# Minibinder mutations against a Halothermothrix orenii pentatricopeptide repeat-containing protein

Target sequence: MYYLLACSYFKLNELEKAEEMFLKVTNLSAYKSKFTLDSFWWLINIYAKTSDKEKKIKYFFKGLKVDPAFYIKYKWPEGAFNKKEEILIYNYFKNIYSEKDYLNVTLYNSLIYLCYRLNKEKEVKDYIEEMKTKYKEELDSYYWEIIFNLWKKRFNKARNIYKEALKKDKNFFKKYTWEEVDDNLLRILKEY

Starting binder, 63 residues: MRIRFLADMSEEEFRSALREVRRVLEERGDLSPERIDAVIRDLRDFYDYYKENGYANPDVVID

Predicted starting complex, target first:
Amino acid sequence: MYYLLACSYFKLNELEKAEEMFLKVTNLSAYKSKFTLDSFWWLINIYAKTSDKEKKIKYFFKGLKVDPAFYIKYKWPEGAFNKKEEILIYNYFKNIYSEKDYLNVTLYNSLIYLCYRLNKEKEVKDYIEEMKTKYKEELDSYYWEIIFNLWKKRFNKARNIYKEALKKDKNFFKKYTWEEVDDNLLRILKEY
Amino acid sequence: MRIRFLADMSEEEFRSALREVRRVLEERGDLSPERIDAVIRDLRDFYDYYKENGYANPDVVID
């Protein structure tokens, strides 16, 4: 109830009412509220629109505390995080990576995506190779290898990796988002 | 990025919640029916995108 009403206030551009209602959703102490992460996402969008950088970052990390996949689970509007903020987020994940006790597929996905956005080519390649070695049964490394090779304009190599991923799981394409890849490159990828 | 199953709001839950949102917006008295209809339509588009794709898309609703 409060969640959709908050969304309606946002659409009416009544951002202070929307903020108040989203905060009520997150403060109902229902740690199992299915709208807590969604409400954090909306609050971050409000604070991006109102340029409240401190609250934006506060609720972003609250979201990560609830779900480590928060960053890669949502699509963020253009300009939601500037480069300084993306570096801050990267350093957060990098610190977890350095502790070595909490390595998982979600962490690698977050690191690779941020490195890709920050043009850290060597790190992208190194993290993909580590993920491939440690999580051989997961297709996530195939996804990132395809993205990396498309980025480097190695189209035949990307297509061969795509075909190998399909051999392991015929639903591979449907399990990932391809919004980072333009339609022409998607056509090249699927050719044959 | 992997597509994740989202939510937890069933279609029946969503329709019920939208009826309540419409009621609350109508009771304000300062919104035209056309404006209320537009808000309701935007919420449907957001839900449909989220349900289909497994993540929130600001481009569907926020603009």

The site is largely helical. It includes the target's Leu4, Leu5 and Leu12, its aromatic Phe10, Phe35, Trp41, Trp42 and Tyr74, and its charged Lys11, Glu14, Lys34 and Asp38. The binder meets it with two helices and their flanking loops.

All structures and binding effects here are computed, and none is measured. Each variant is built on and compared with the template, the best design so far. Mutations always refer to the binder.

## Val24→Trp/Tyr49→Ser

Val24, in helix 1, rests against target Leu5, and Tyr49, in helix 2, hydrogen-bonds to target Glu179. The variant is predicted to lose affinity and is dropped. Trp24 finds no partner beyond Leu5, while Ser49 makes no lasting contact. Serine is probably too short to reach the glutamate, though either mutation could be responsible.

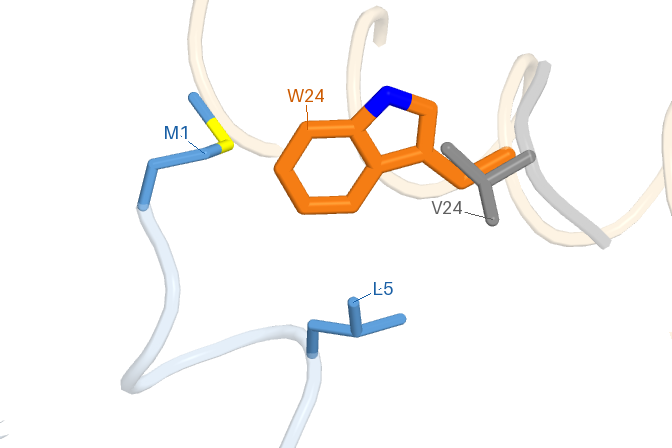
Val24→Trp beside target Met1 and Leu5, with the old side chain gray, the new one orange and target residues blue. Dashes in these pictures mark polar contacts in a single prediction; the discussion ignores those that don't recur across predictions.

## Arg2→His/Ile3→Val/Arg28→Lys

In the N-terminal loop, Arg2 grazes target Lys175 and Tyr176, and Ile3 has no stable partner. Arg28, in helix 1, forms a salt bridge with target Glu14 near the like-charged target Lys17. These mutations are expected to weaken the complex and are not kept. His2 makes a backbone hydrogen bond with target Thr177, Val3 brushes target Ile72, and Lys28 keeps the bridge while meeting target Tyr9. The contacts do not explain the loss.

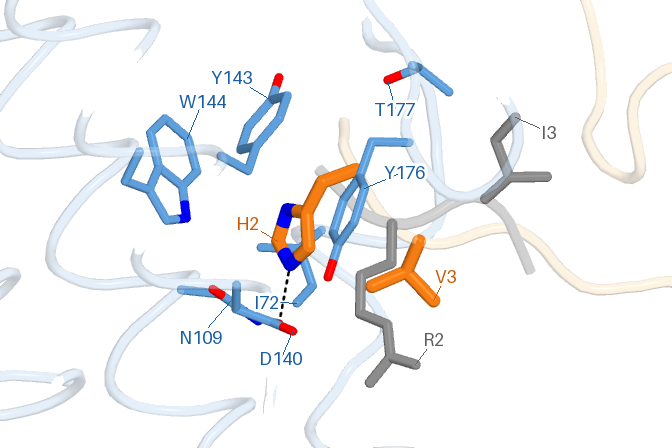
Arg2→His/Ile3→Val with target Ile72, Tyr176 and Thr177 among the residues drawn.

## Arg35→Phe

Arg35, in helix 2, lies against target Leu12. Engineered into the template, Arg35→Phe greatly loosens predicted binding and is discarded. The binder can no longer be placed reliably. Arginine offers a flexible, greasy stem with a water-friendly tip, which may suit this spot better than a rigid ring.

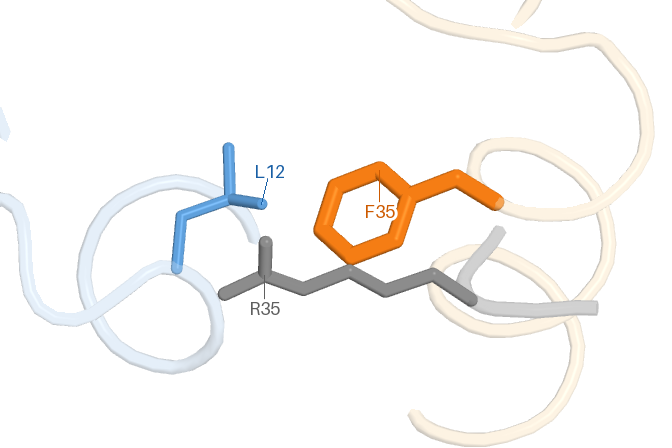
Arg35→Phe next to target Leu12.

## Val21→Trp/Leu25→Ser/Phe46→Tyr

In helix 1, Val21 contacts target Leu4, and Leu25 skims target Ser8 and Leu12. Phe46, in helix 2, sits against target Trp41 and Trp42. The variant's computed affinity falls sharply, and the template stays. No dependable binding mode emerges. Crowding at 21, lost hydrophobic bulk at 25 and a buried hydroxyl at 46 are all possible causes.

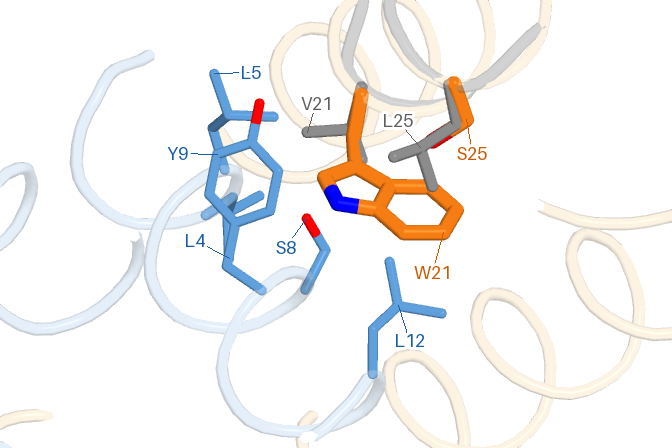
Val21→Trp/Leu25→Ser laid onto the template's pose, near target Leu4, Leu5, Ser8, Tyr9 and Leu12.

## Phe14→Leu/Val61→Arg

Phe14, in helix 1, covers target Leu4, and Val61, in the C-terminal loop, touches target Trp42. The variant is predicted to bind less tightly and is set aside. The binder shifts, leaving Leu14 only just reaching Leu4 and Arg61 only just reaching target Lys49. Both mutations give up hydrophobic contact, a likely reason for the decline.

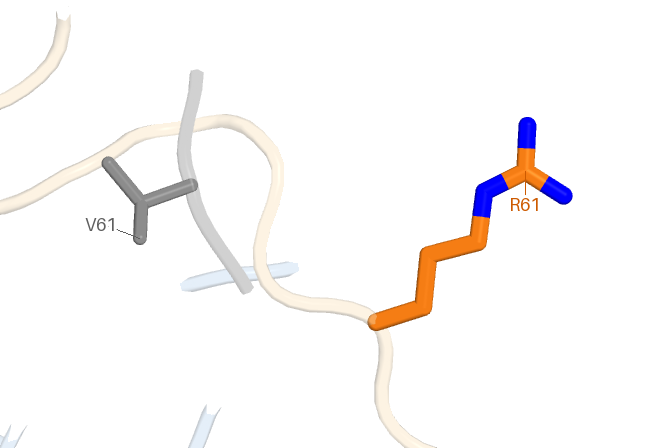
Val61→Arg with the old binder laid onto the new pose and no target residue close enough to draw.

## Ile3→Phe/Leu25→Glu

Ile3 has no consistent target contact, and Leu25 lightly touches target Ser8 and Leu12. The pair is expected to weaken the complex severely and is dropped. The binder's position becomes uncertain. Both polar replacements of Leu25 accompany this result, so it may support the fold or interface more than its light contacts suggest, although neither is tested alone.

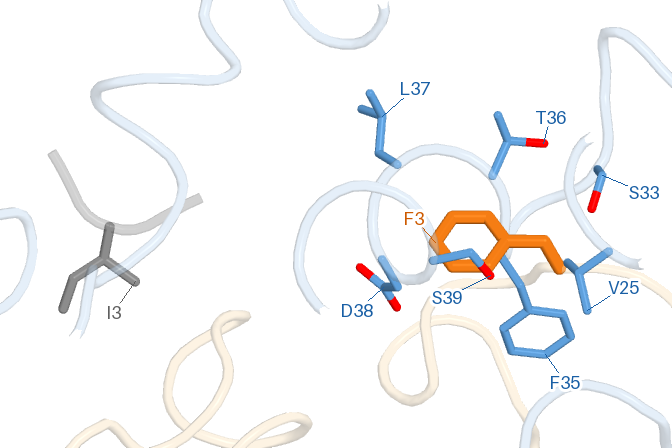
Ile3→Phe laid onto the template's pose, near target Ser33, Phe35, Leu37 and Asp38.

## Met9→Ser/Phe14→Trp

Met9, in the N-terminal loop, leans on target Phe35, and Phe14 on target Leu4. In the template, these mutations loosen modelled binding greatly and are not retained. Ser9 trades Phe35 for a hydrogen bond to target Lys34, which binder Asp8 no longer contacts. Trp14 still meets Leu4. An exposed hydrogen bond may be poor compensation for nonpolar packing, or the larger ring may fit badly.

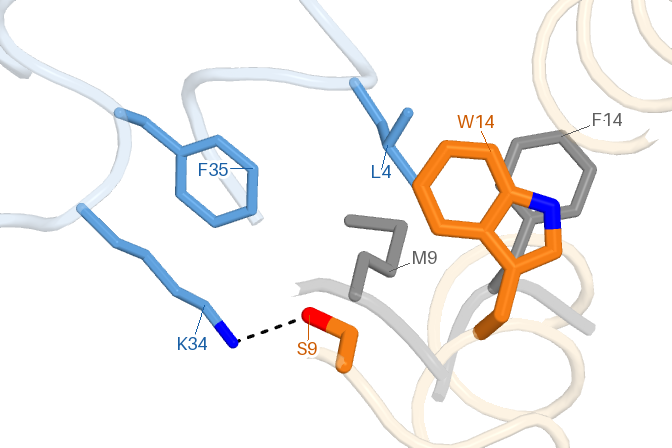
Met9→Ser/Phe14→Trp with target Leu4, Lys34 and Phe35.

## Met1→Phe/Arg4→Asp/Ala56→Pro

Met1 brushes several target residues, including Ile72, Trp144 and Tyr176, while Arg4 has no regular partner. Ala56, in the C-terminal loop, touches target Trp41. Predicted affinity increases, and this variant becomes the template.

Pro56 contacts both Trp41 and target Tyr74. Phe1 only grazes target Lys73, and Asp4 stays free. Binder Ile3 now reaches Lys73 and Tyr74, and binder Tyr50 settles against target Asp38. Proline may stiffen the loop while filling space between aromatic rings, but its share of the gain is unknown.

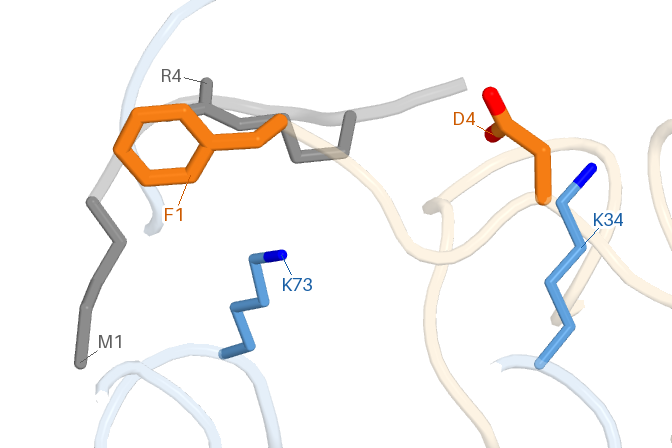
Met1→Phe/Arg4→Asp near target Lys34 and Lys73, with the old binder laid onto the new pose.

## Phe5→Ile

Phe5, in the N-terminal loop, lies along target Lys34. The variant is predicted to keep about the same affinity, so the template is unchanged. Ile5 holds no lasting contact, binder Arg2 gains target Tyr176, and binder Ile3 loses target Tyr74. The ring at position 5 appears dispensable.

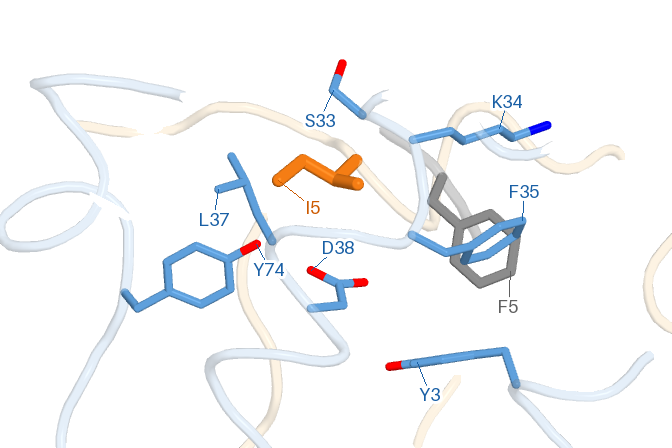
Phe5→Ile near target Tyr3, Lys34, Phe35 and Asp38.

## Tyr55→Leu

Tyr55, in the C-terminal loop, rests on target Lys75 and Thr177. Tyr55→Leu is expected to weaken the complex and is not kept. Leu55 contacts target Lys73 and Tyr74 instead, and binder Val60 gains a backbone hydrogen bond with target Lys11. A broad ring with a polar tip probably suits this lysine-rich edge better than leucine does.

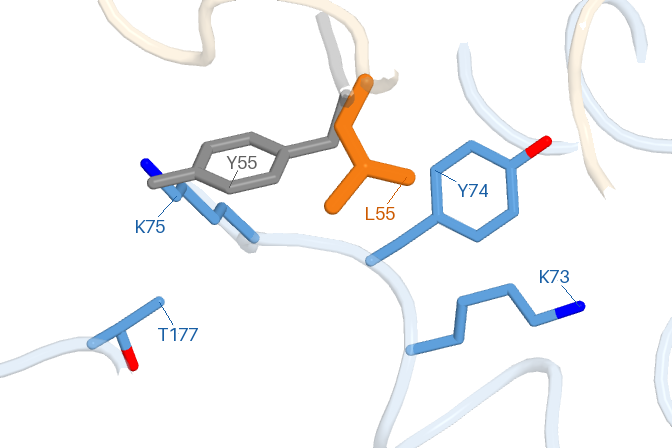
Tyr55→Leu with target Lys73, Tyr74, Lys75 and Thr177.

## Phe5→Ser

The template still has Phe5 against target Lys34. Introducing serine tightens predicted binding, and the mutation is carried forward. Ser5 lightly touches target Phe35 and Asp38, and binder Leu6 now sits on Phe35. Since isoleucine makes little difference, the benefit may come from a small polar side chain letting the loop settle against the target.

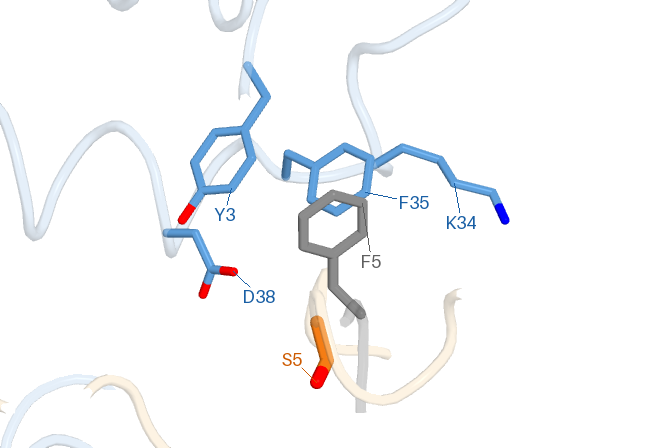
Phe5→Ser with target Tyr3, Lys34, Phe35 and Asp38.

## Phe1→Tyr/Val61→Leu

In the current template, Phe1 has no stable partner, while Val61 nestles among target Phe10, Trp41, Trp42, Asn45 and Pro77. The variant's computed affinity rises, making it the new template.

Tyr1 remains free, and Leu61 keeps the same neighbors, perhaps filling their largely aromatic pocket more fully. Binder Asp4 gains backbone-to-backbone hydrogen bonds with target Lys34 and Phe35, and binder Ile3 meets Phe35 as binder Met9 leaves it. Neither mutation can be credited alone.

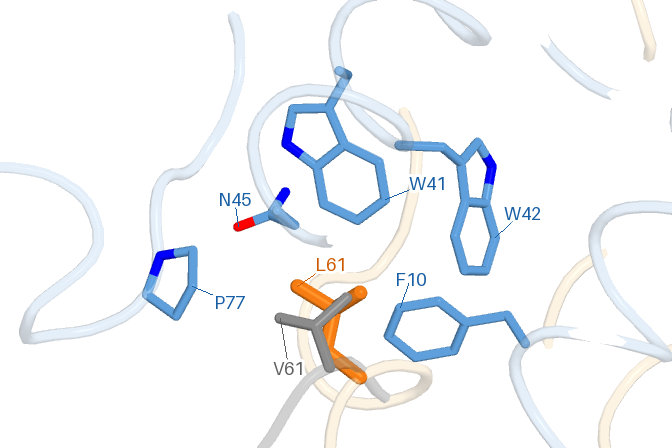
Val61→Leu among target Phe10, Trp41, Trp42, Asn45 and Pro77.

## Asp42→Gln/Pro56→Tyr/Val60→Leu

Asp42, in helix 2, forms a salt bridge with target Lys11. Pro56 contacts target Asp38, Trp41 and Tyr74. Val60 touches target Trp41 and Trp42 and makes a backbone hydrogen bond with Lys11. The variant is predicted to lose much affinity and is discarded.

Gln42 touches Lys11 without the charge pairing, and Leu60 leaves Trp41. Tyr56 hydrogen-bonds to target Tyr3 and Asp38, but binder Tyr50 loses its bonds to Asp38 and target Lys34. The missing bridge and disturbed polar network plausibly outweigh the additions.

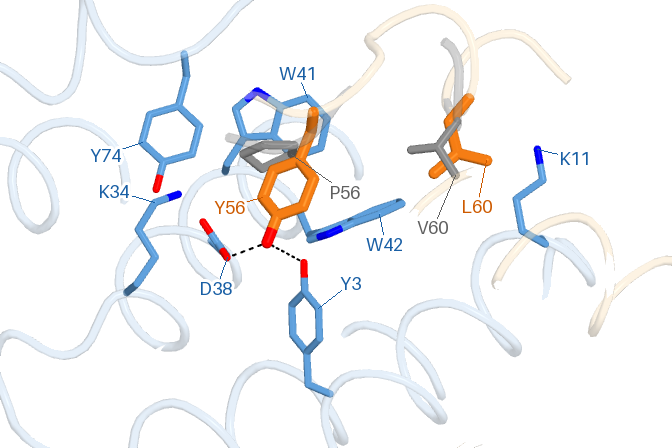
Pro56→Tyr/Val60→Leu near target Tyr3, Lys11, Asp38, Trp41, Trp42 and Tyr74.

## Val60→Ile

Val60 links the C-terminal loop to target Lys11, Trp41 and Trp42. Val60→Ile is expected to leave the complex about as strong, and valine stays. Ile60 only brushes Lys11, while binder Pro58 gains Trp41 and target Pro77. The loop seems to compensate by redistributing its contacts.

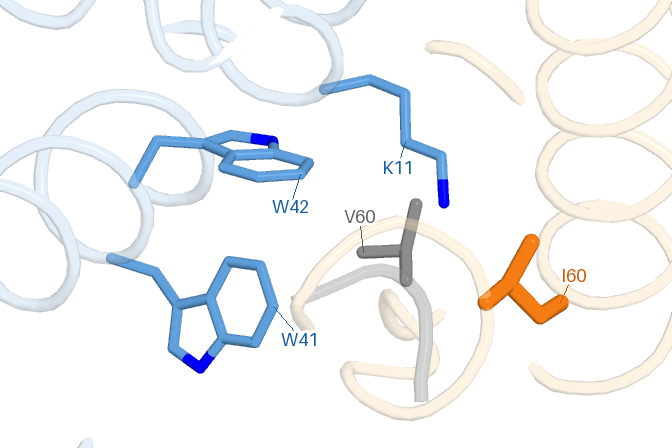
Val60→Ile with target Lys11, Trp41 and Trp42.

## Leu6→Phe/Leu31→Ile/Leu43→Ala

Leu6 skims target Tyr3, Leu4 and Phe35. Leu31, between the helices, touches target Leu12, and Leu43, in helix 2, touches target Cys7. Built into the template, the mutations loosen predicted binding and are dropped. Phe6 presses more firmly on its neighbors and Ile31 keeps Leu12, but Ala43 loses contact. Binder Val39 and Asp42 also stop nestling against target Lys11, suggesting that helix 2 sits less snugly.

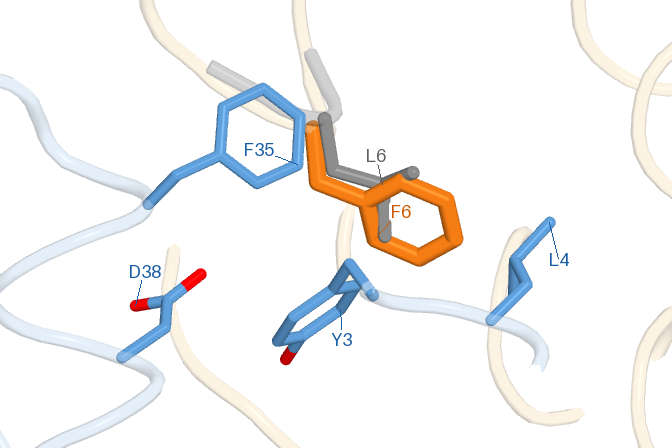
Leu6→Phe with target Tyr3, Leu4, Phe35 and Asp38.

## Pro56→Met/Pro58→Val/Asp63→Ala

Pro56 sits against target Asp38, Trp41 and Tyr74, Pro58 touches target Lys75, and the terminal Asp63 is free. Modelled affinity decreases sharply, so the template stands. Met56 adds target Trp42, Val58 moves to the pocket around target Phe10, and Ala63 grazes target Lys11. Binder Arg35 loses its hydrogen bond to the backbone of target Leu12. Removing both prolines may leave the loop too flexible to profit from its new contacts.

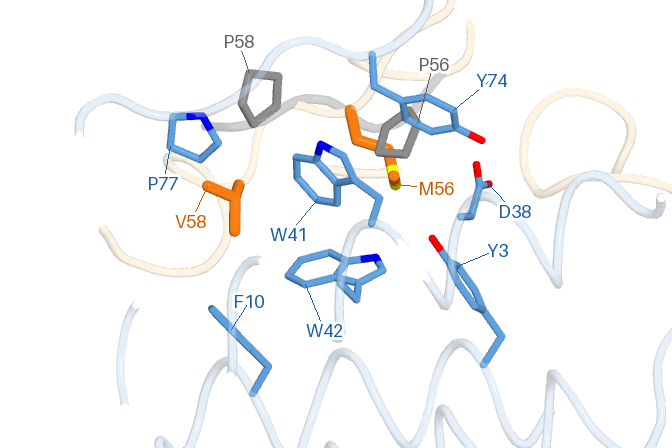
Pro56→Met/Pro58→Val near target Phe10, Asp38, Trp41, Trp42, Tyr74 and Pro77.

## Leu6→His/Asp42→Gly/Leu43→Glu

Leu6 lightly touches target Tyr3, Leu4 and Phe35, Asp42 pairs with target Lys11, and Leu43 contacts target Cys7. The variant is predicted to lose affinity heavily and is not kept.

The binder shifts. Glu43 takes over the Lys11 bridge and hydrogen-bonds to target Ser8, while Gly42 only grazes Lys11 and His6 only grazes target Lys34. Binder Asp4 loses its backbone bonds. Glycine may destabilize the helix, and burying glutamate probably costs more than its new bonds return.

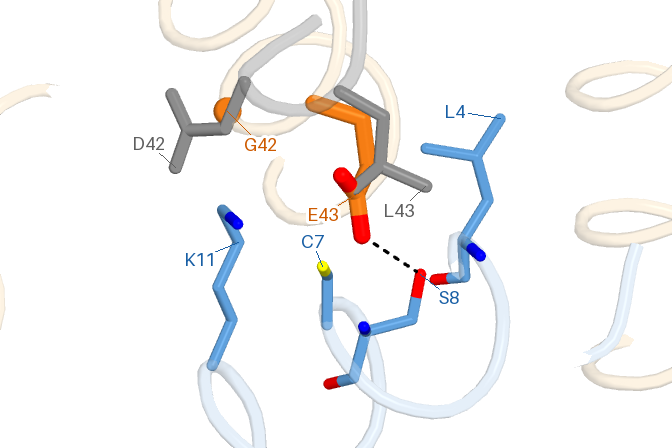
Asp42→Gly/Leu43→Glu with target Leu4, Cys7, Ser8 and Lys11.

## What the target favors

The best design carries Met1→Tyr/Arg4→Asp/Phe5→Ser/Ala56→Pro/Val61→Leu. It is predicted to bind far better than the start, with a confidently modelled interface.

Final sequence: YRIDSLADMSEEEFRSALREVRRVLEERGDLSPERIDAVIRDLRDFYDYYKENGYPNPDVLID

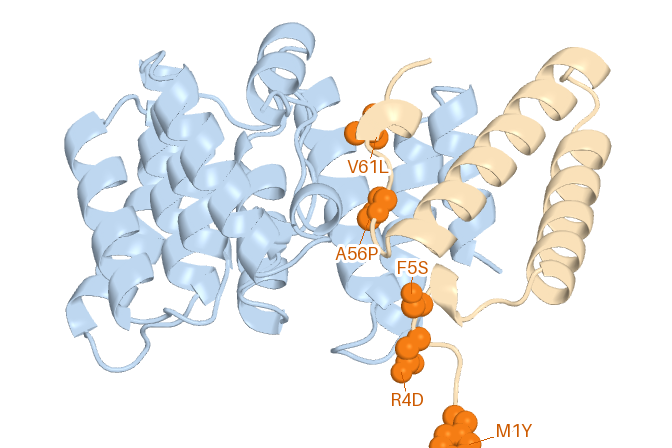
The final complex, with the target pale blue, the binder pale orange and side chains that differ from the start as orange spheres.

The predictions favor hydrophobic binder residues along the target's first helix: Phe14, Val21 and Val24 over Leu4 and Leu5, Leu43 at Cys7, and Leu31 and Val39 at Leu12. Binder Phe46 meets target Tyr3 and Trp42. Around this surface, binder Arg28 pairs with target Glu14, Asp42 with target Lys11, and Tyr50 with target Lys34 and Asp38, while Arg35 bonds to the backbone of target Leu12.

In the binder's loops, the models prefer a small polar residue at 5, backbone pairing at 4 with target Lys34 and Phe35, and tyrosine at 55. The best design also sets proline at 56 and leucine at 61 against the target's aromatic cluster.

The clearest substitutions to avoid are phenylalanine at 35 and leucine at 55. Combined mutations also argue, less directly, against polar residues at 25, charges at 43 or 61, removal of the acid at 42 and replacement of the loop prolines. Extra contacts alone do not reliably improve predicted binding.